# Tuning a minibinder against a bacterial inorganic diphosphatase

The target was a bacterial inorganic diphosphatase, an enzyme that splits pyrophosphate, or possibly one domain of it. The site combined a helical stretch, bearing both charged and hydrophobic side chains, with neighboring strands and loops.

Target sequence: MPKVEAVDYLNQKIDIIIDRPLGSKHPKYNFIYLLNYGYVPETISGDDEELDAYLLGVFEPVKNYTGKVITVIKRINDNDDKLIVVPEGVNYNNEQIRALTEFQERFFKSKIIRGIDHD

Starting minibinder, 70 residues: MSEKEKRKEELAKRIIESFFEQMEQDREKLMEEIKSMSEKEREEAMEEFLRRFYLLMMAVKIVVENILKN

Folding the sequences together gives this model.
Amino acid sequence: MPKVEAVDYLNQKIDIIIDRPLGSKHPKYNFIYLLNYGYVPETISGDDEELDAYLLGVFEPVKNYTGKVITVIKRINDNDDKLIVVPEGVNYNNEQIRALTEFQERFFKSKIIRGIDHD
Amino acid sequence: MSEKEKRKEELAKRIIESFFEQMEQDREKLMEEIKSMSEKEREEAMEEFLRRFYLLMMAVKIVVENILKN
């Protein structure tokens, strides 16, 4: 499988598979997912796993979704960038994205990257 | 109340409960860590704790409000 960069998906419509649905418990840590979390199938990212994605704006547990990438969470201290995927026509500002992903991102150092058209 | 609405309420309750559990764990960790800190370090640790609390609270508010909408 080709190696991909998260930023290459900015502003694209993509299909994701949800393996941590909204309300599910993390298998190791004592917290639940405040959103649907998953990955882009058949990709290899910088950590040799599928490229991960946070699905915002869908407030029921789902198994998959097709949405638009509006931003990237760029991990600074590891090589595990994440996509931010939303329903068509939905957007969130950086403060909202930070809040909605803090439940997991609080354990890492990261910054938010937006595409030129969404700045 | 429909089964869908009952599931939404149950999910919202679990999210709220998880938020308080996470904040209690953070509080316990903070109280242990500050025992060995200088006054300046304690102020910085408290500010960070409150920042994290605010972010998680905002997330819970957004998510719960949207789960409970029609």

The binder's first helix lay along target Leu22, Gly23, Asn30, Phe31, Ile32 and Leu34. Its second helix covered the target from Glu95 to Arg106 and reached target Phe59.

All structures and binding outcomes here were computed, not measured. Each variant was made from the best design so far, called the reference, and compared with it.

## Around target Glu102 and Arg106

The first variant changed binder Gln22 to Glu and Arg52 to Asn. Gln22 had rested on target Phe31, while Arg52 had formed a salt bridge with target Glu102 and lain against the like-charged Arg106. With these substitutions, the binder was predicted to bind much as before, and the starting design remained the reference. Glu22 kept the contact with target Phe31 and paired with Arg106, but Asn52 hardly reached the target, so a gain and a loss may have cancelled.

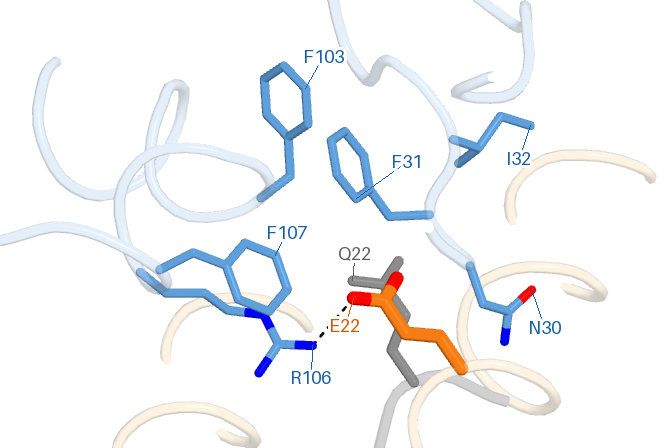
Binder Gln22 to Glu near target Phe31 and Arg106, with the old side chain gray, the new one orange and target residues blue. The close-ups each come from a single predicted structure, whose polar contacts are dashed; the description keeps to bonds found in a majority of the models.

Next came binder Glu39 to Pro, Glu48 to Asp and Arg52 to Lys. Only the arginine had made lasting contacts, with target Glu102 and Arg106. The set had a roughly neutral influence on predicted binding and was not kept. Pro39 and Asp48 stayed off the interface, while Lys52 hydrogen-bonded to the backbone of target Arg106, perhaps making up for the lost salt bridge.

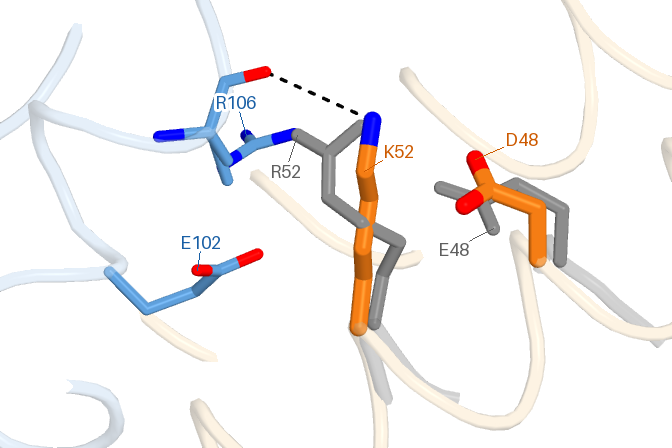
Binder Arg52 to Lys and Glu48 to Asp, with target Glu102 and Arg106.

Binder Arg52 to Lys was then combined with Val60 to Lys and Asn66 to Asp. Val60 had grazed target Leu34, and Asn66 had leaned on target Phe59. Relative to the reference, the combination was predicted to be highly detrimental. Asp66 kept its contact, but neither lysine engaged the target firmly, and binder Leu56 and Ile67 lost hydrophobic contacts. New charges beside a nonpolar surface may have loosened the second helix's fit.

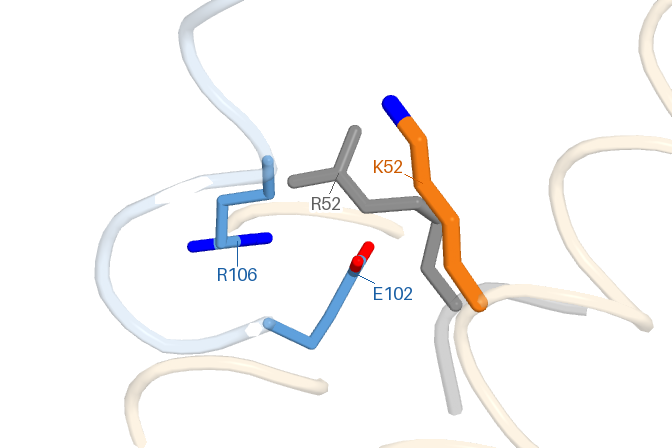
Binder Arg52 to Lys, with target Glu102 and Arg106.

## The surface around target Leu34 and Leu100

Another variant changed binder Ser18 to Trp, Arg52 to Tyr and Ala59 to Ile. Ser18 had touched target Ile32, Arg52 the target's charged pair, and Ala59 target Ala99 and Leu100. With these changes, the binder was expected to bind far less avidly. No reliable bound arrangement emerged, so contacts could not explain the result, although crowding where serine and alanine had sat was plausible.

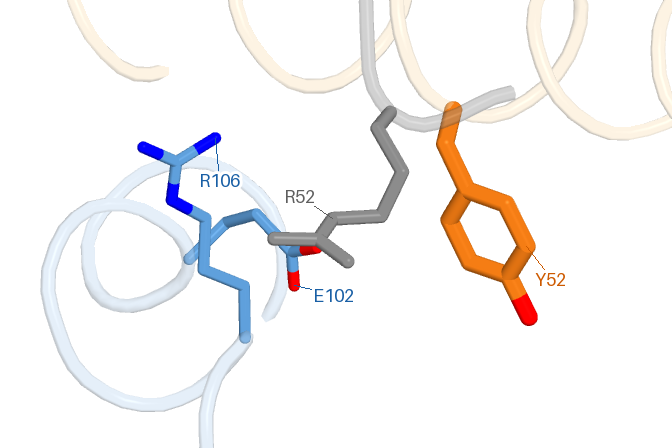
Binder Arg52 to Tyr, laid onto the reference's pose beside target Glu102 and Arg106.

Binder Met31 to Lys, Ala59 to Gly and Val63 to Thr followed. Met31 had lacked a stable partner, Ala59 had met target Ala99 and Leu100, and Val63 had met target Phe59. Together the substitutions favored predicted binding, and this variant became the reference. Lys31 stayed clear of the target and Gly59 only skimmed it. Binder Thr63 and Ser18 gained hydrogen bonds to the backbones of target Leu34 and Ile32, respectively, though binder Arg52 lost its salt bridge. Threonine resembles valine in shape but offers a hydroxyl, and glycine may have let the helix settle closer. Their contributions could not be separated.

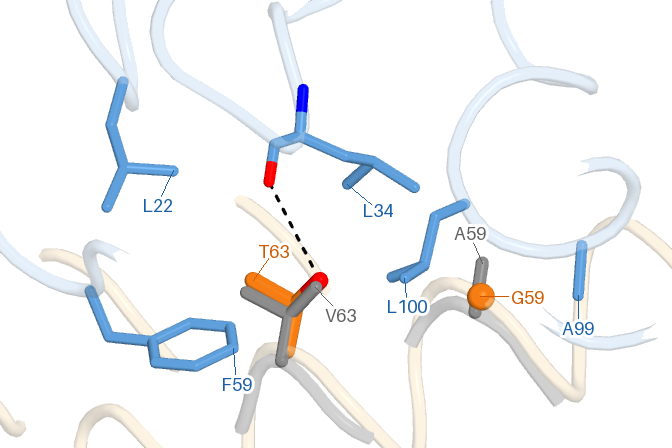
Binder Val63 to Thr and Ala59 to Gly, with target Leu34, Phe59, Ala99 and Leu100.

On this background, binder Arg52 to Lys was paired with Val60 to Thr. Arg52 had been hydrogen-bonding to the backbone of target Arg106, and Val60 resting on target Leu34. The pair was predicted to be beneficial, and both were carried into a new reference. Lys52 kept the hydrogen bond and also packed against target Arg106, Thr60 eased away from target Leu34, and binder Leu55 gained contact with target Ala99. The helix may have seated better, but lysine alone could not be credited, having also appeared in variants that brought no gain.

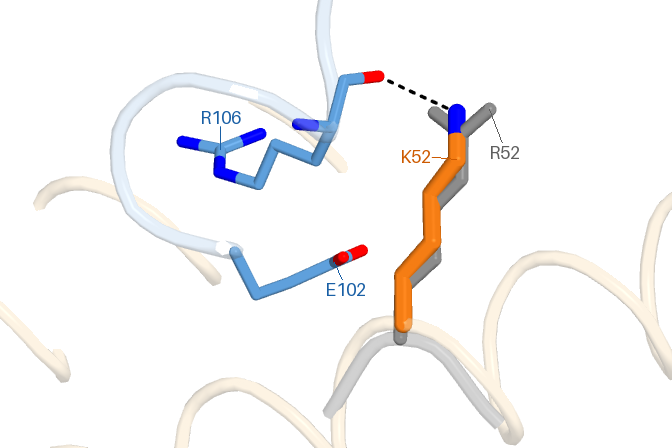
Binder Arg52 to Lys beside target Glu102 and Arg106.

## From the target's helix to its loops

The next substitutions were binder Ile15 to Val, Asp26 to Glu and Leu56 to Ser. Ile15 had touched target Leu34, Asp26 had paired with target Arg106, and Leu56 had covered target Glu102 and Phe103. With them, the binder was predicted to bind less avidly. Val15 and Glu26 kept their partners, whereas Ser56 lost target Phe103 and scarcely reached Glu102. The missing leucine bulk was the likeliest cost.

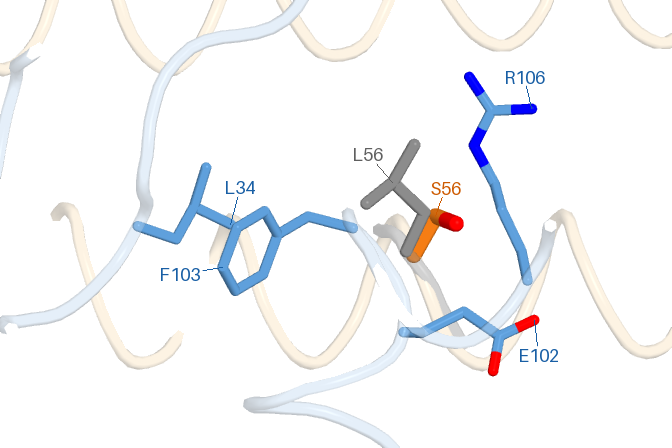
Binder Leu56 to Ser, with target Glu102 and Phe103.

Binder Gln22 to Thr came with Gly59 to Ala. Gln22 had lain on target Phe31 and hydrogen-bonded to Arg106, while Gly59 had brushed target Leu34, Ala99 and Leu100. These substitutions strongly disfavored modelled binding. Ala59 pressed on target Leu100, Thr22 lost both of glutamine's interactions, and binder Ser18 and Lys52 lost their bonds to the target backbone. Threonine was probably too short, and the restored methyl group may have nudged the binder outward.

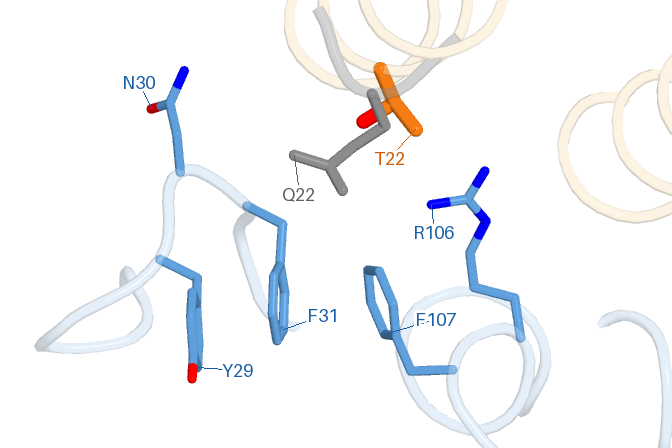
Binder Gln22 to Thr, with target Phe31 and Arg106.

One variant combined binder Lys52 to Thr, Leu55 to Ser and Leu56 to Lys. Lys52 had held target Arg106, and the leucines had spanned target Arg98, Ala99, Glu102 and Phe103. Against the reference, the set was computed to be detrimental. Binder Thr52, Ser55 and Arg51 all engaged target Glu102, but the bond from position 52 to target Arg106 vanished, and Lys56 brought a positive charge near that arginine. The new polar contacts apparently did not repay the repulsion and lost packing.

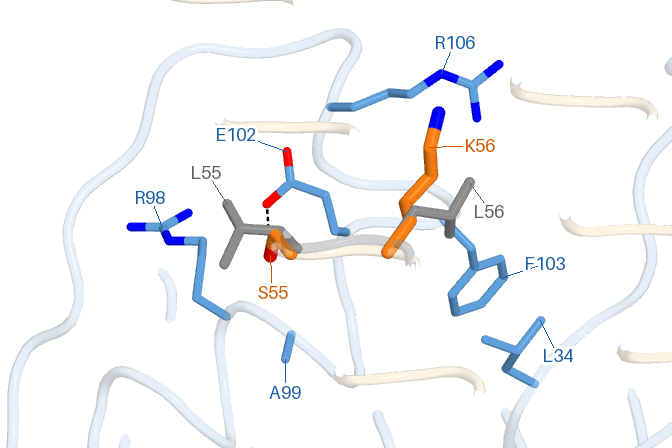
Binder Leu56 to Lys and Leu55 to Ser, with target Arg98, Glu102, Phe103 and Arg106.

Binder Gly59 to Tyr and Asn70 to Lys replaced two lightly engaged residues, the first near target Leu100 and the second near target Phe59. With both, the binder was expected to bind less avidly. Lys70 found no lasting partner, while Tyr59 reached target Phe59, Tyr92 and Leu100 and bonded to the backbone of target Gly57. The binder shifted, however, and its Gln22 lost both partners. Making room for the ring probably cost more than its contacts returned.

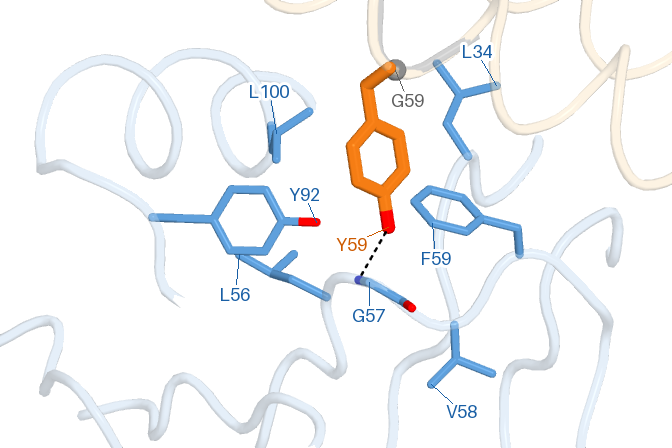
Binder Gly59 to Tyr near target Gly57, Phe59, Tyr92 and Leu100, with the old binder laid onto the new pose.

## Target Leu22 and the nearby strands

Binder Leu11 to Gln was tested with Thr63 to Phe. Leu11 had sat against target Leu22, and Thr63 had both touched target Leu34 and bonded to its backbone. The pair heavily disfavored predicted binding. The binder could not be placed with confidence, leaving only a chemical inference: phenylalanine added bulk and removed the bonding hydroxyl, while glutamine made a hydrophobic position polar.

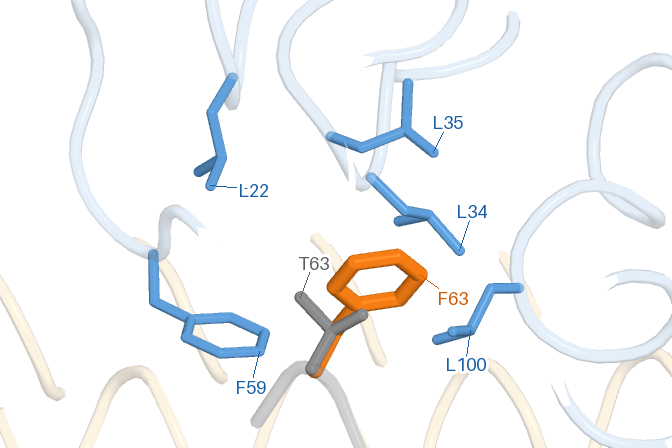
Binder Thr63 to Phe, with target Leu22, Leu34 and Phe59.

Next were binder Arg14 to Thr, Asn66 to Ile and Asn70 to Leu. Arg14 had bonded to the backbone of target Gly23 and touched Ile32, while Asn66 had met target Phe59 and Asn70 had grazed it. The set was predicted to be severely detrimental. Thr14 and Ile66 kept their packing, and Leu70 made no stable contact. The bond to target Gly23 disappeared, as did that between binder Thr63 and target Leu34, suggesting that these backbone anchors mattered.

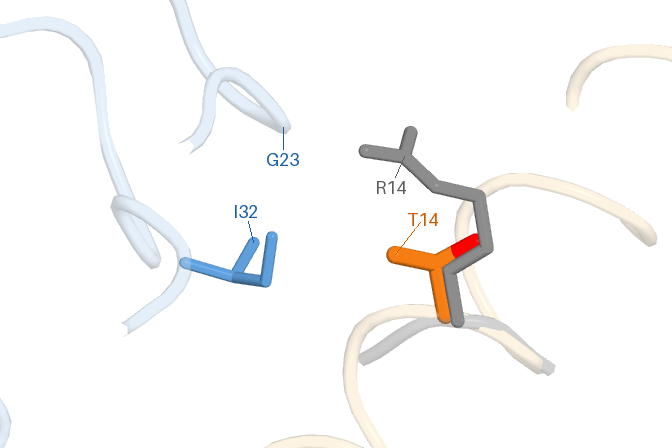
Binder Arg14 to Thr, with target Gly23 and Ile32.

Binder Ser18 to Trp and Gln22 to Met replaced residues that had hydrogen-bonded to the backbone of target Ile32 and to target Arg106, respectively. With these changes, the binder was predicted to bind far less avidly. The modelled complex was too uncertain to interpret. Both variants containing Trp18 ended this way, hinting that the ring did not fit, though neither tested it alone.

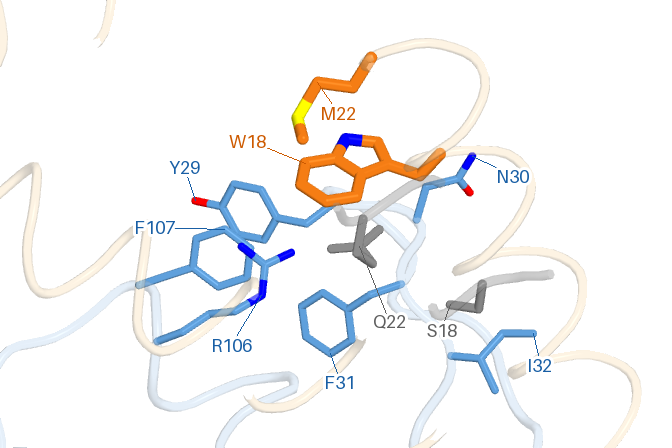
Binder Gln22 to Met and Ser18 to Trp, laid onto the reference's pose near target Phe31, Ile32 and Arg106.

## Packing near target Phe59, Ala99 and Glu102

Binder Met58 to Ile and Asn66 to Leu altered residues resting on target Ala99 and Phe59, respectively. The substitutions disfavored computed binding. Both new side chains kept those partners, yet binder Ser18 and Thr63 lost their bonds to the target backbone. Differently shaped side chains may have disturbed the alignment those bonds required.

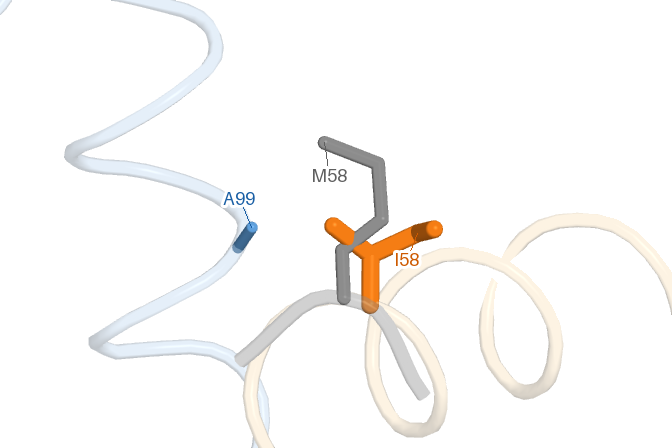
Binder Met58 to Ile, with target Ala99.

Binder Leu55 to Met was paired with Asn66 to Phe. Leu55 had covered target Arg98, Ala99 and Glu102, and Asn66 had touched target Phe59. Relative to the reference, the pair was expected to be detrimental. Both kept their contacts and Met55 added target Glu95, while binder Arg14 slipped off target Ile32. These small differences did not clearly explain the decline.

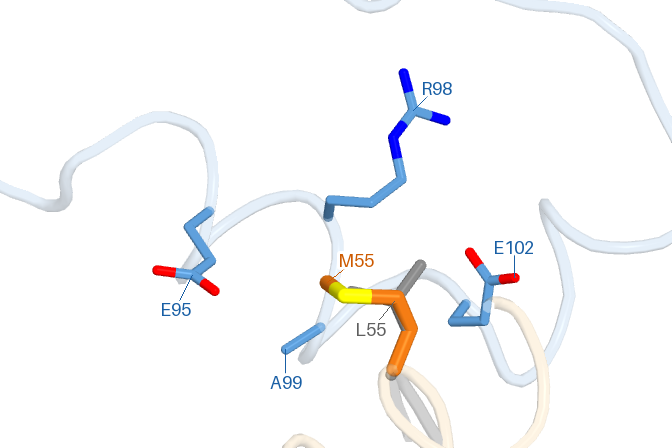
Binder Leu55 to Met, with target Glu95, Arg98, Ala99 and Glu102.

Another variant changed binder Leu11 to Phe, Lys52 to Gly and Leu55 to Val. Leu11 had met target Leu22, Lys52 target Arg106, and Leu55 target Arg98, Ala99 and Glu102. With all three, the binder was predicted to bind much less avidly. Phe11 added a contact with target Gly23, but Gly52 let go of target Arg106 and Val55 no longer reached target Ala99. Lost contacts and the weaker helix-forming tendency of glycine and valine may both have contributed.

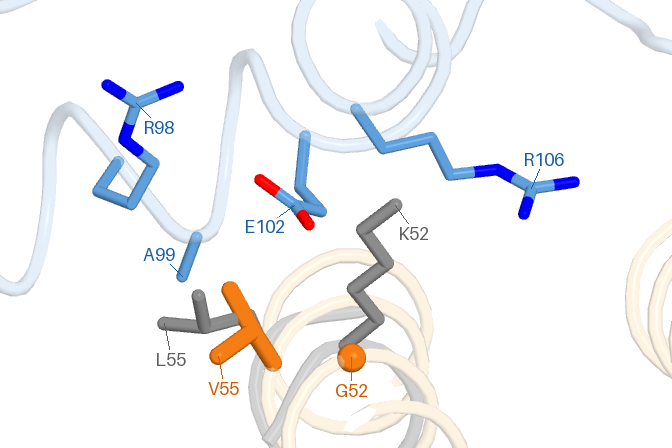
Binder Leu55 to Val and Lys52 to Gly, with target Arg98, Ala99, Glu102 and Arg106.

Binder Ser18 to Met came with Leu56 to Asn. Ser18 had bonded to the backbone of target Ile32, and Leu56 had lain over target Glu102 and Phe103. The pair disfavored predicted binding. Met18 spread across target Phe31, Ile32 and Leu34 without the hydrogen bond, and Asn56 exchanged its packing for a bond to target Arg106. Binder Gln22 lost target Phe31 and binder Lys52 lost target Arg106, so the new contacts may have displaced more useful ones.

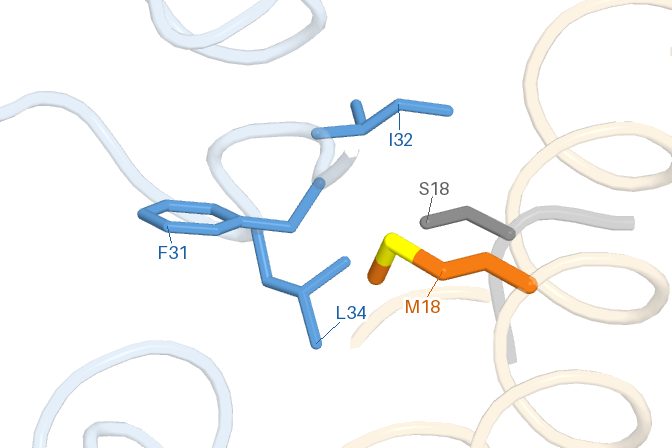
Binder Ser18 to Met, with target Phe31, Ile32 and Leu34.

## The interface as a whole

The best design carried Met31 to Lys, Arg52 to Lys, Ala59 to Gly, Val60 to Thr and Val63 to Thr. It was predicted to bind far better than the starting design, and its interface was modelled with confidence.

Final sequence: MSEKEKRKEELAKRIIESFFEQMEQDREKLKEEIKSMSEKEREEAMEEFLRKFYLLMMGTKITVENILKN

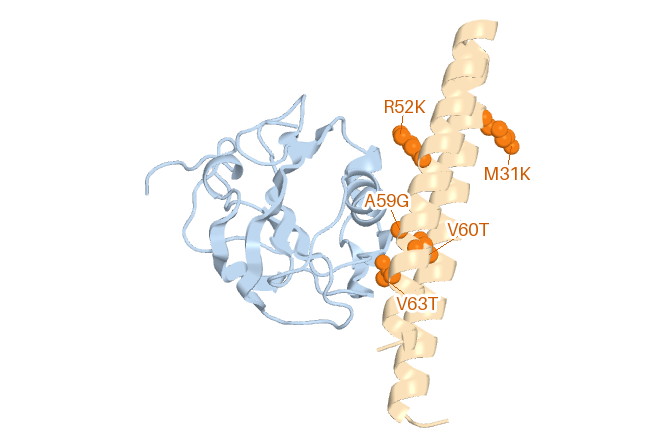
The final complex, with the target pale blue, the binder pale orange and side chains that differ from the start as orange spheres.

Because substitutions always came in groups, preferences at single positions remained inferences. The predictions favored a binder that hydrogen-bonded to the target's backbone: Arg14 to target Gly23, Ser18 to target Ile32, Thr63 to target Leu34, and Lys52 to target Arg106. Target Arg106 was also well served by an acid at binder position 26 and a polar side chain at position 22 long enough to reach it.

Hydrophobic packing supported these bonds. Leucines were favored at binder positions 55 and 56 against the target's helix, alongside binder Met58 and Ile62, while binder Leu11, Ile15 and Ile67 covered target Leu22 and Leu34. Glycine at binder position 59 and threonine at 60 completed the best combination.

The predictions disfavored variants with bulky residues at binder positions 18, 59 or 63, polar replacements for Leu55 or Leu56, or any tested replacement for Asn66. Above all, they favored keeping the bonds to the target's backbone over adding side-chain contacts at their expense.